# Redesigning a minibinder for a phage ABA sandwich domain-containing protein

The target is a phage ABA sandwich domain-containing protein from Paenibacillaceae.

Target sequence: MSFEKKFTLNVDSAKKVVSWRVSDDLSVEDSKKAKDMILNAVSKFNNGEVNLLIDNRGMMVNGKPIVFKPEVNEIWEQTQKEIFPKLAKCAVLCCSVIMKMQMDRIARSSGISEVQKSFWNDDPQVMKKEAYDFLGITSNALVDSVTV

Starting binder sequence: MSYYIKRVEKVIDKAKKGKFKNYQEVYDEFEKVIYELTEDDDSDEDDFYDDVEEMEKLIKKYAKKIKKQ

Backbone model:
Amino acid sequence: MSFEKKFTLNVDSAKKVVSWRVSDDLSVEDSKKAKDMILNAVSKFNNGEVNLLIDNRGMMVNGKPIVFKPEVNEIWEQTQKEIFPKLAKCAVLCCSVIMKMQMDRIARSSGISEVQKSFWNDDPQVMKKEAYDFLGITSNALVDSVTV
Amino acid sequence: MSYYIKRVEKVIDKAKKGKFKNYQEVYDEFEKVIYELTEDDDSDEDDFYDDVEEMEKLIKKYAKKIKKQ
């Protein structure tokens, strides 16, 4: 699967939301490409201004949750540290309870747990609703377009 | 039963016995097991996916139980 099918990013300048979707496992190379795209997207905002909405619900292989290798997780932790000055709030939609657990730990270790919340529910519409409430939004072009 | 699944079950049993200060300590122990699994070069791909799937079921069951409390 090409990188462009694994990772999609959207900028909503009016609502000040940067969102992305991950739909498959990401290599180290893929994760570096994603990092560059994320840094470029958030650079357009003032400090403390942008909300993030991260949709990982599609990170499944044959119905089994994807678990990132440590070296990939390190890239994501560094990305979170670098973008933190730009963030107002960050919501993560998780594919699994394992992912929610890992994202919560990474948020604590990277120092962003005050603004980041990870969501997991068996019903993907429930976790979307919870994330939208947390961010104070009612719609998102990227996340609303996902068919379950 | 794989070694990793036995470890997850042991963490759950310890948690039921009140051996941890809070839920975060329990989740930290789960993550140690997951980290070791991802670092295990001897695990074949089918065994790895089977372990991840079973860990997800066990941890999910635990997480749902504590939400009801």
């Amino acid at each position: 699967m090409s990188f462009e099918k694994k990772f999609t990013l959207n900028v909503d300048s009016a609502k000040k939301v940067v969102s992305w979707r991950v739909s498959d496992d990401l290599s180290v190379e893929d994760s570096k490409k994603a990092k560059d795209m994320i840094l470029n997207a958030v650079s357009k905002f003032n400090n403390g201004e942008v909300n993030l909405l991260i949709d990982n619900r599609g990170m499944m292989v044959n119905g089994k949750p994807i678990v990132f290798k440590p070296e990939v997780n390190e890239i994501w932790e560094q990305t979170q540290k670098e973008i933190f000055p730009k963030l107002a709030k960050c919501a993560v939609l998780c594919c699994s309870v394992i992912m929610k657990m890992q994202m919560d730990r990474i948020a604590r270790s990277s120092g962003i747990s005050e603004v980041q919340k990870s969501f997991w529910n068996d019903d993907p519409q429930v976790m979307k609703k919870e994330a939208y409430d947390f961010l104070g939004i009612t719609s998102n072009a990227l996340v609303d377009s996902v068919t379950v | 039963m794989s070694y990793y699944i036995k470890r997850v079950e042991k963490v759950i049993d310890k948690a039921k016995k009140g051996k941890f200060k809070n839920y975060q300590e329990v989740y930290d122990e789960f993550e140690k097991v997951i980290y070791e699994l991802t670092e295990d070069d001897d695990s074949d791909e089918d065994d790895f996916y089977d372990d991840v799937e079973e860990m997800e079921k066990l941890i999910k069951k635990y997480a749902k139980k504590i939400k009801k409390q």

Every structure here, and every gain, loss or lack of change in binding, is a computational estimate rather than a measurement.

## Trial 1

Is the binder with Glu31Val + Glu39Lys + Lys60Leu predicted to outperform the starting design? No, it underperforms badly.

In the starting binder, Glu31 forms a salt bridge with target Arg105, Lys60 forms another with target Asp122, and Glu39 only grazes target Pro70. The variant has no reliable placement on the target. Valine and leucine cannot form salt bridges, which may explain the loss.

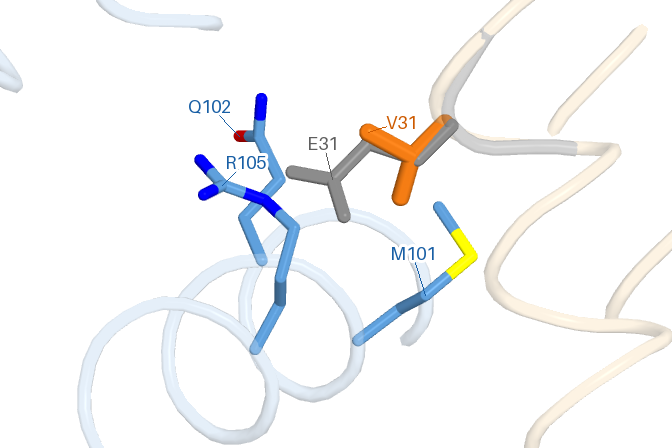
Glu31Val is overlaid on the earlier pose near target Met101, Gln102 and Arg105, with the old side chain gray, the new one orange and target residues blue. In every panel, a dashed line is a polar contact in that particular model; the text goes by what most predictions agree on, which may be fewer bonds.

## Trial 2

Does Glu31Gln + Glu39Ile + Glu56Lys retain less predicted affinity than the running best, still the starting design? Yes, it retains far less.

Binder Glu56 hydrogen-bonds to the backbone of target Val97 and Ile98, at the start of a helix, where exposed amide groups suit a negative charge. Lysine cannot accept those bonds, and Gln31 lacks the charge that pairs with target Arg105. Either could matter, though the variant's position is too uncertain to tell.

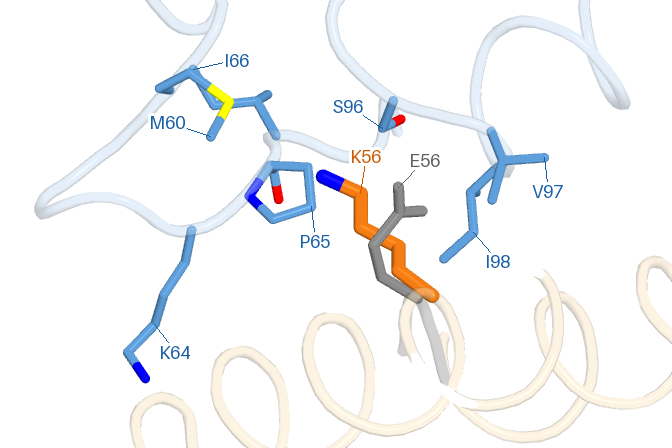
Glu56Lys is overlaid on the earlier pose near target Pro65, Ser96, Val97 and Ile98.

## Trial 3

Does Tyr27Trp + Asp28Thr + Met55His strengthen or weaken the modelled complex? It weakens it greatly.

Binder Tyr27 rests on target Met101, Asp28 pairs with target Arg108, and Met55 brushes target Ile98. The substitutions add bulk, remove a charge and put a polar ring near a nonpolar surface. No dependable pose emerges, so their effects cannot be separated.

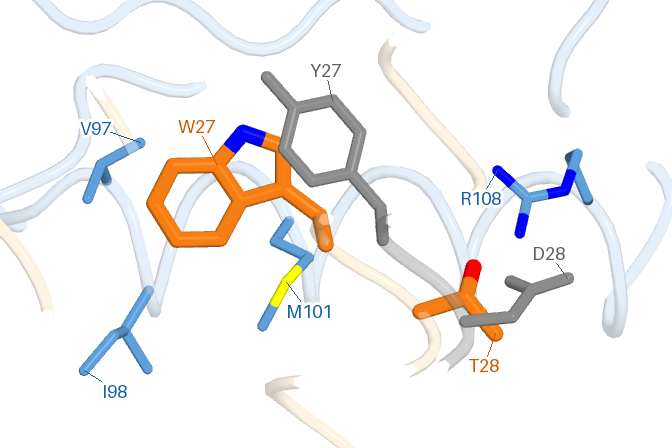
Tyr27Trp + Asp28Thr is overlaid on the earlier pose near target Val97, Ile98, Met101 and Arg108.

## Trial 4

What is the computed verdict on Tyr27Phe + Tyr35Met + Glu53Gly? It is beneficial, and all three substitutions enter the running best.

Binder Phe27 still lies against target Met101, so that contact needs no hydroxyl. Met35 trades tyrosine's packing on target Pro70 for faint contact with Gln102 and Arg105, while Gly53 gives up a salt bridge to target Lys64. Elsewhere, binder Thr38 and Glu56 gain packing against target Val97's neighbourhood, on Val67 and Ile98 respectively. The binder may therefore sit more snugly, since contacts at the substituted positions do not explain the gain.

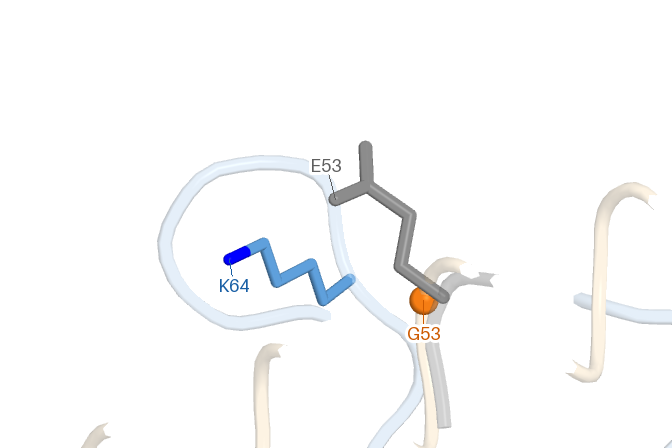
Glu53Gly is shown beside target Lys64.

## Trial 5

Does Glu31Asp + Ile59Val + Ala63Met gain or lose predicted affinity? It loses affinity.

Binder Asp31 keeps the salt bridge to target Arg105, and Met63 packs against target Val97, which alanine hardly reaches. The smaller Val59, however, keeps target Val97 but loses Met101. That missing nonpolar contact is a plausible cause, although it is not tested alone.

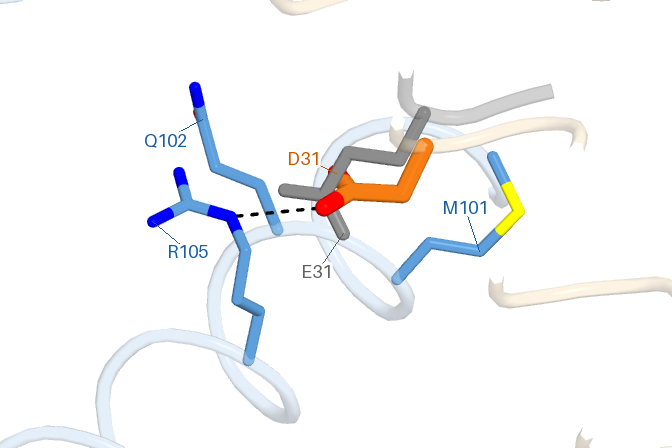
Glu31Asp is shown with target Met101, Gln102 and Arg105.

## Trial 6

Is Glu31Arg + Ile59Leu + Lys60Met expected to enhance binding? No, it reduces it sharply.

Binder Arg31 would face the like charge of target Arg105, and Met60 cannot keep lysine's salt bridge to target Asp122. Leucine is chemically a milder change for Ile59, which lies on target Val97 and Met101. The charge changes seem the likelier causes, but the variant cannot be placed with confidence.

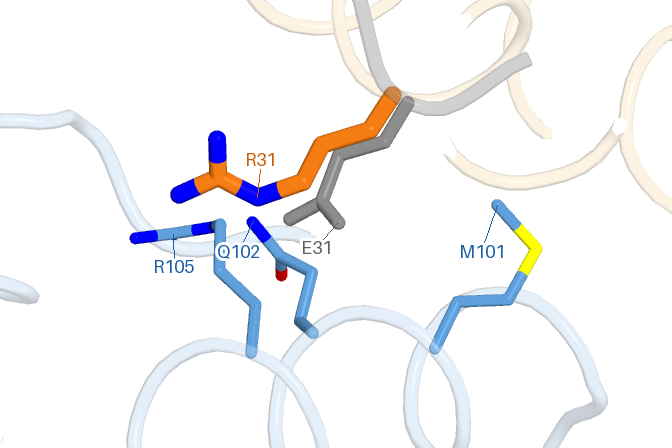
Glu31Arg is overlaid on the earlier pose near target Met101, Gln102 and Arg105.

## Trial 7

Does Phe30Leu + Thr38Val outperform the running best in predicted binding? Yes, it does, and both substitutions are carried forward.

Binder Leu30 preserves the contact with target Met101. Val38 keeps threonine's packing on target Val67 and exchanges a backbone hydrogen bond to target Lys69 for packing against it. Binder Gln24 and Glu31 also gain hydrogen bonds to target Arg108 and Gln102, respectively. A nonpolar side chain may suit this target loop, though either substitution could be responsible.

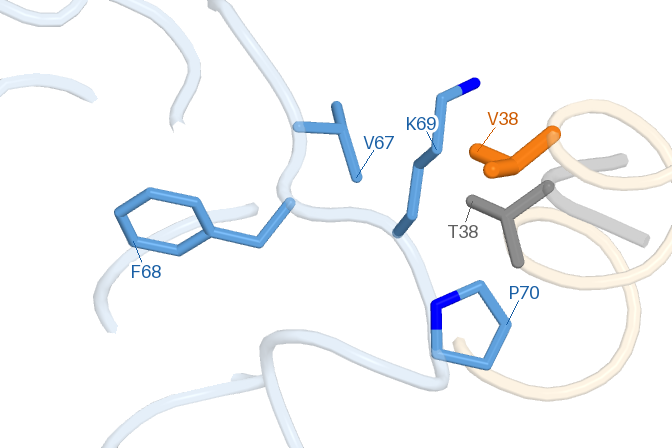
Thr38Val is shown with target Val67, Phe68, Lys69 and Pro70.

## Trial 8

Does Met35Tyr + Ile59Ala retain less computed affinity than the running best? Yes, much less.

Binder Tyr35 keeps methionine's contact with target Pro70 and adds hydrogen bonds to target Asn73 and Arg105. Ala59, like valine earlier, reaches target Val97 but not Met101. The repeated pattern suggests that position 59 needs enough bulk to cover both, and that extra hydrogen bonds elsewhere need not compensate.

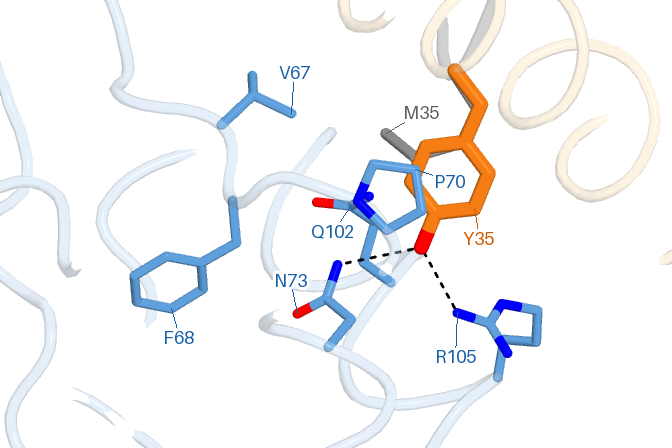
Met35Tyr is shown with target Pro70, Asn73, Gln102 and Arg105.

## Trial 9

Does Tyr49His + Gly53Lys + Lys60Trp strengthen or weaken the predicted complex? It weakens it severely.

In the running best, Tyr49 touches target Val61, and Lys60 lies against target Trp120 while pairing with Asp122. Tryptophan removes that charge pairing, and binder Lys53 might repel target Lys64. Both explanations are tentative because the variant finds no convincing pose.

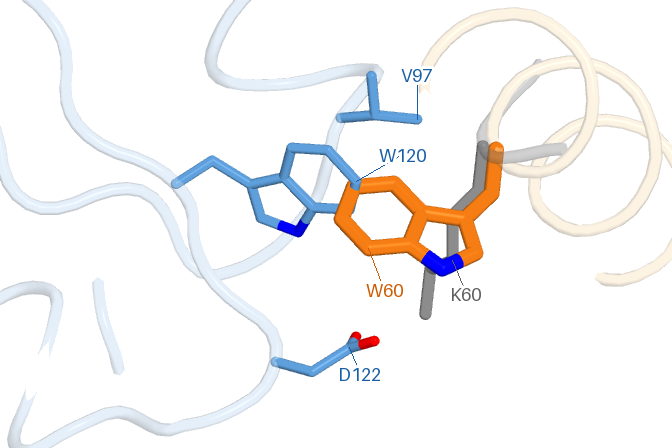
Lys60Trp is overlaid on the earlier pose near target Val97, Trp120 and Asp122.

## Trial 10

How do the predictions judge Asp28Gln + Glu56Gln? It is strongly detrimental.

Binder Gln28 loses the salt bridge to target Arg108, and binder Gln24 lets go of that arginine too. Gln56 retains the hydrogen bonds to the backbone of target Val97 and Ile98 but no longer rests on Pro65. Both substitutions turn an acid into an amide, suggesting that charge matters at one or both sites.

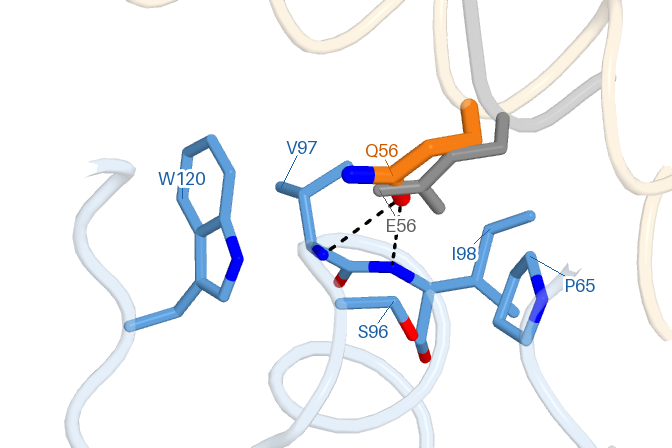
Glu56Gln is shown with target Pro65, Ser96, Val97 and Ile98.

## Trial 11

Is Phe27Trp + Asp28Gln + Glu39Leu predicted to gain or lose affinity? It loses a great deal.

Binder Trp27 reaches target Val97 as well as Met101, and Leu39 keeps glutamate's contact with target Pro70. Gln28 only skims target Arg108, which now pairs with binder Glu31, and the hydrogen bonds from binder Gln24 and Glu31 disappear. Losing Asp28 again accompanies a large drop, so it may help organize this polar patch.

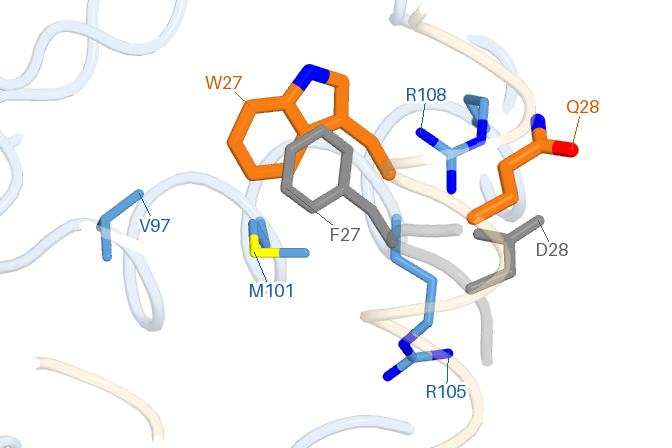
Phe27Trp + Asp28Gln is shown with target Val97, Met101, Arg105 and Arg108.

## Trial 12

Does Gln24Asn + Phe27Leu + Ile59Arg enhance modelled binding? No, it greatly reduces it.

Binder Asn24 may be too short to keep the hydrogen bond to target Arg108, while Leu27 remains nonpolar opposite target Met101. Arg59 would push a charge onto target Val97 and Met101, which seems the harshest change, though there is no trustworthy pose to confirm this.

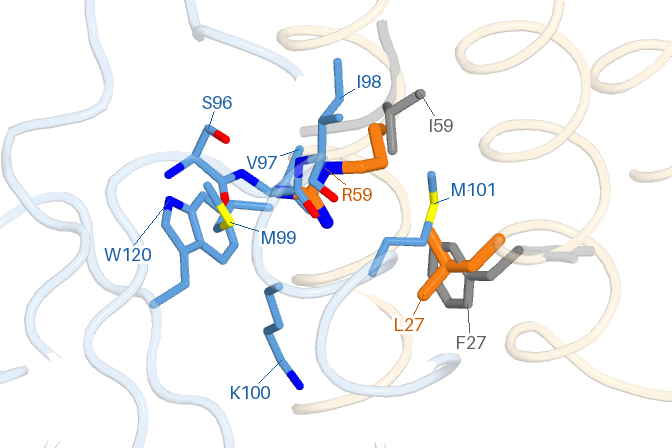
Ile59Arg + Phe27Leu is overlaid on the earlier pose near target Val97, Ile98, Lys100 and Met101.

## Trial 13

Is Asp28Tyr + Glu31His + Asp50Trp expected to outperform the running best? No, it falls far behind.

Binder Asp28, Glu31 and Asp50 form salt bridges with target Arg108, Arg105 and Lys64, respectively. Replacing them all with rings probably spoils the charge match to this positive surface, and the variant has no well-defined binding position.

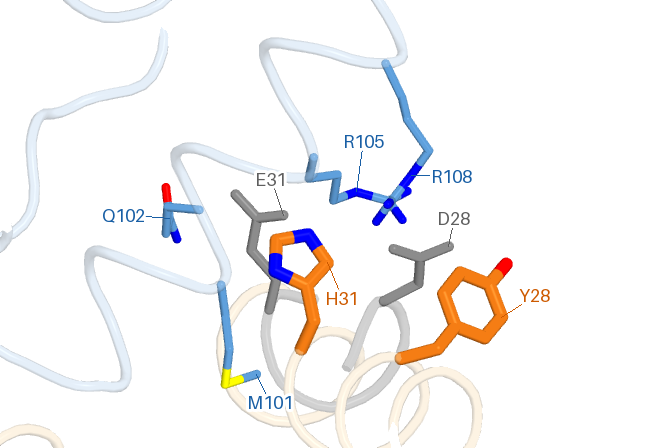
Glu31His + Asp28Tyr is shown with target Met101, Gln102, Arg105 and Arg108.

## Trial 14

Does Ile34Pro + Ile59Phe + Lys60Pro keep less predicted affinity than the running best? Yes, far less.

Binder Ile34 and Ile59 together cover target Val97, Ile98 and Met101, and Lys60 pairs with target Asp122. Proline lacks the backbone hydrogen that a helix needs, so these substitutions probably distort both contacting helices. The variant's placement is unresolved, leaving the effect of Phe59 unknown.

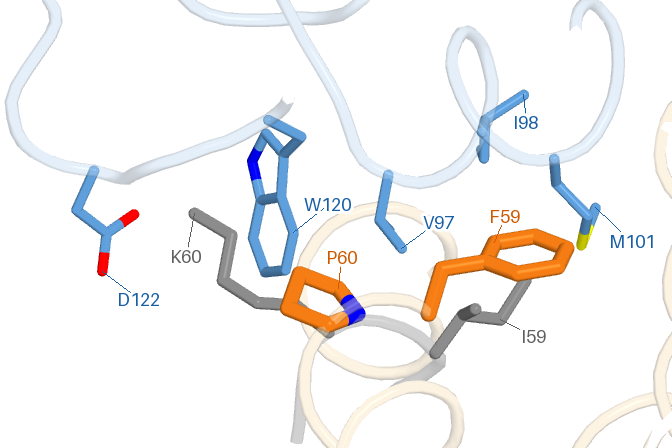
Ile59Phe + Lys60Pro is overlaid on the earlier pose near target Val97, Met101, Trp120 and Asp122.

## Trial 15

Does Phe27Leu + Tyr49Leu + Ile59Leu strengthen or weaken the computed complex? It strengthens it, and all three leucines join the running best.

Binder Leu27 extends its contact from target Met101 to Asp104 and Arg105. Leu49 leaves target Val61 for packing and a backbone hydrogen bond with target Lys64, and Leu59 adds target Ile98 to Val97 and Met101. Binder Asp28 switches its salt bridge to target Arg105, while binder Tyr23 replaces Gln24 against target Arg108.

Broader packing may explain the gain, though no single leucine can be credited. Leu27 and Leu59 also appear in earlier losing variants, which suggests that their companion substitutions cause those losses.

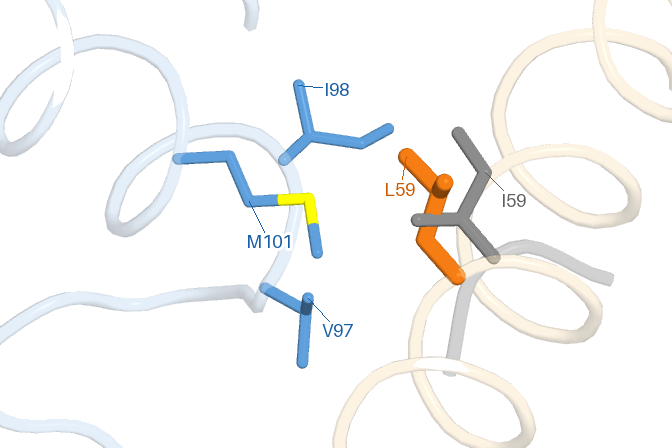
Ile59Leu is shown with target Val97, Ile98 and Met101.

## Trial 16

What is the predicted verdict on Glu31Asn + Asp50Glu? It is highly detrimental.

Binder Asn31 still touches target Arg105 but loses the hydrogen bond to Gln102. Glu50 keeps its charge yet loses the salt bridge to target Lys64, and binder Leu59 slips off target Val97 and Ile98. Side-chain length therefore seems to matter alongside charge.

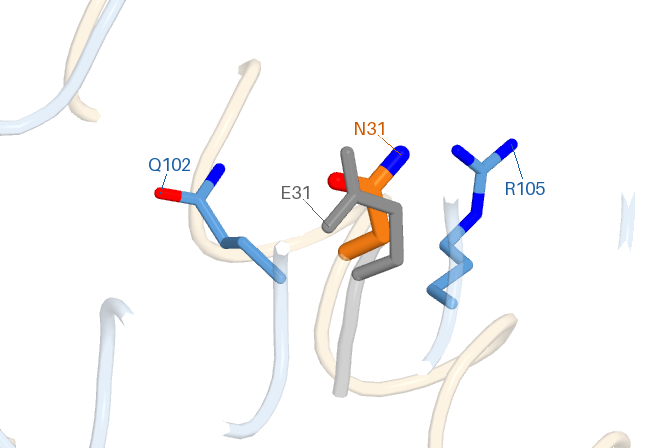
Glu31Asn is shown with target Gln102 and Arg105.

## The resulting design and what the target wants

The overall best design comes from trial 15 and is predicted to bind far better than the start. It carries Tyr27Leu + Phe30Leu + Tyr35Met + Thr38Val + Tyr49Leu + Glu53Gly + Ile59Leu.

Final binder sequence: MSYYIKRVEKVIDKAKKGKFKNYQEVLDELEKVIMELVEDDDSDEDDFLDDVGEMEKLLKKYAKKIKKQ

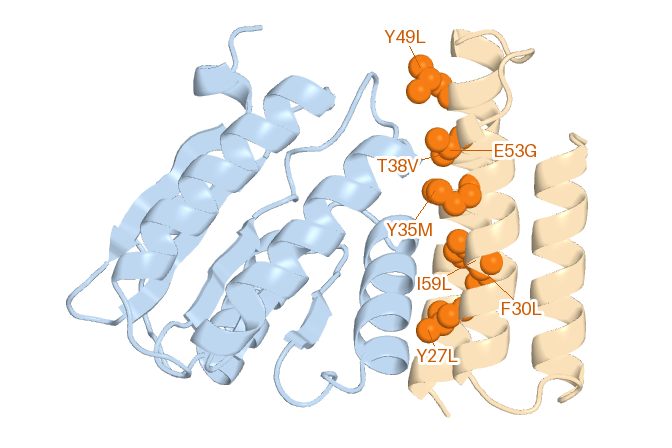
The final complex shows the target in pale blue and the binder in pale orange, with side chains that differ from the start as orange spheres.

The predictions favor medium-sized nonpolar side chains around target Val97, Ile98 and Met101, supplied by binder Leu27, Ile34 and Leu59. Binder Val38 and Leu49 bring similar chemistry to the target loop from Lys64 to Lys69.

Around this core, they favor keeping the charged residues. Binder Asp28 and Glu31 meet target Arg105 and Gln102, Asp50 pairs with target Lys64, and Glu56 caps the target helix at Val97 and Ile98. Binder Lys60 and the binder's own Lys64 pair with target Asp122.

The predictions disfavor replacing binder Asp28, Glu31, Asp50, Glu56 or Lys60, shrinking or charging position 59, and placing tryptophan at 27 or proline in the contacting helices. Because every trial combines substitutions, these preferences are inferences from groups of changes.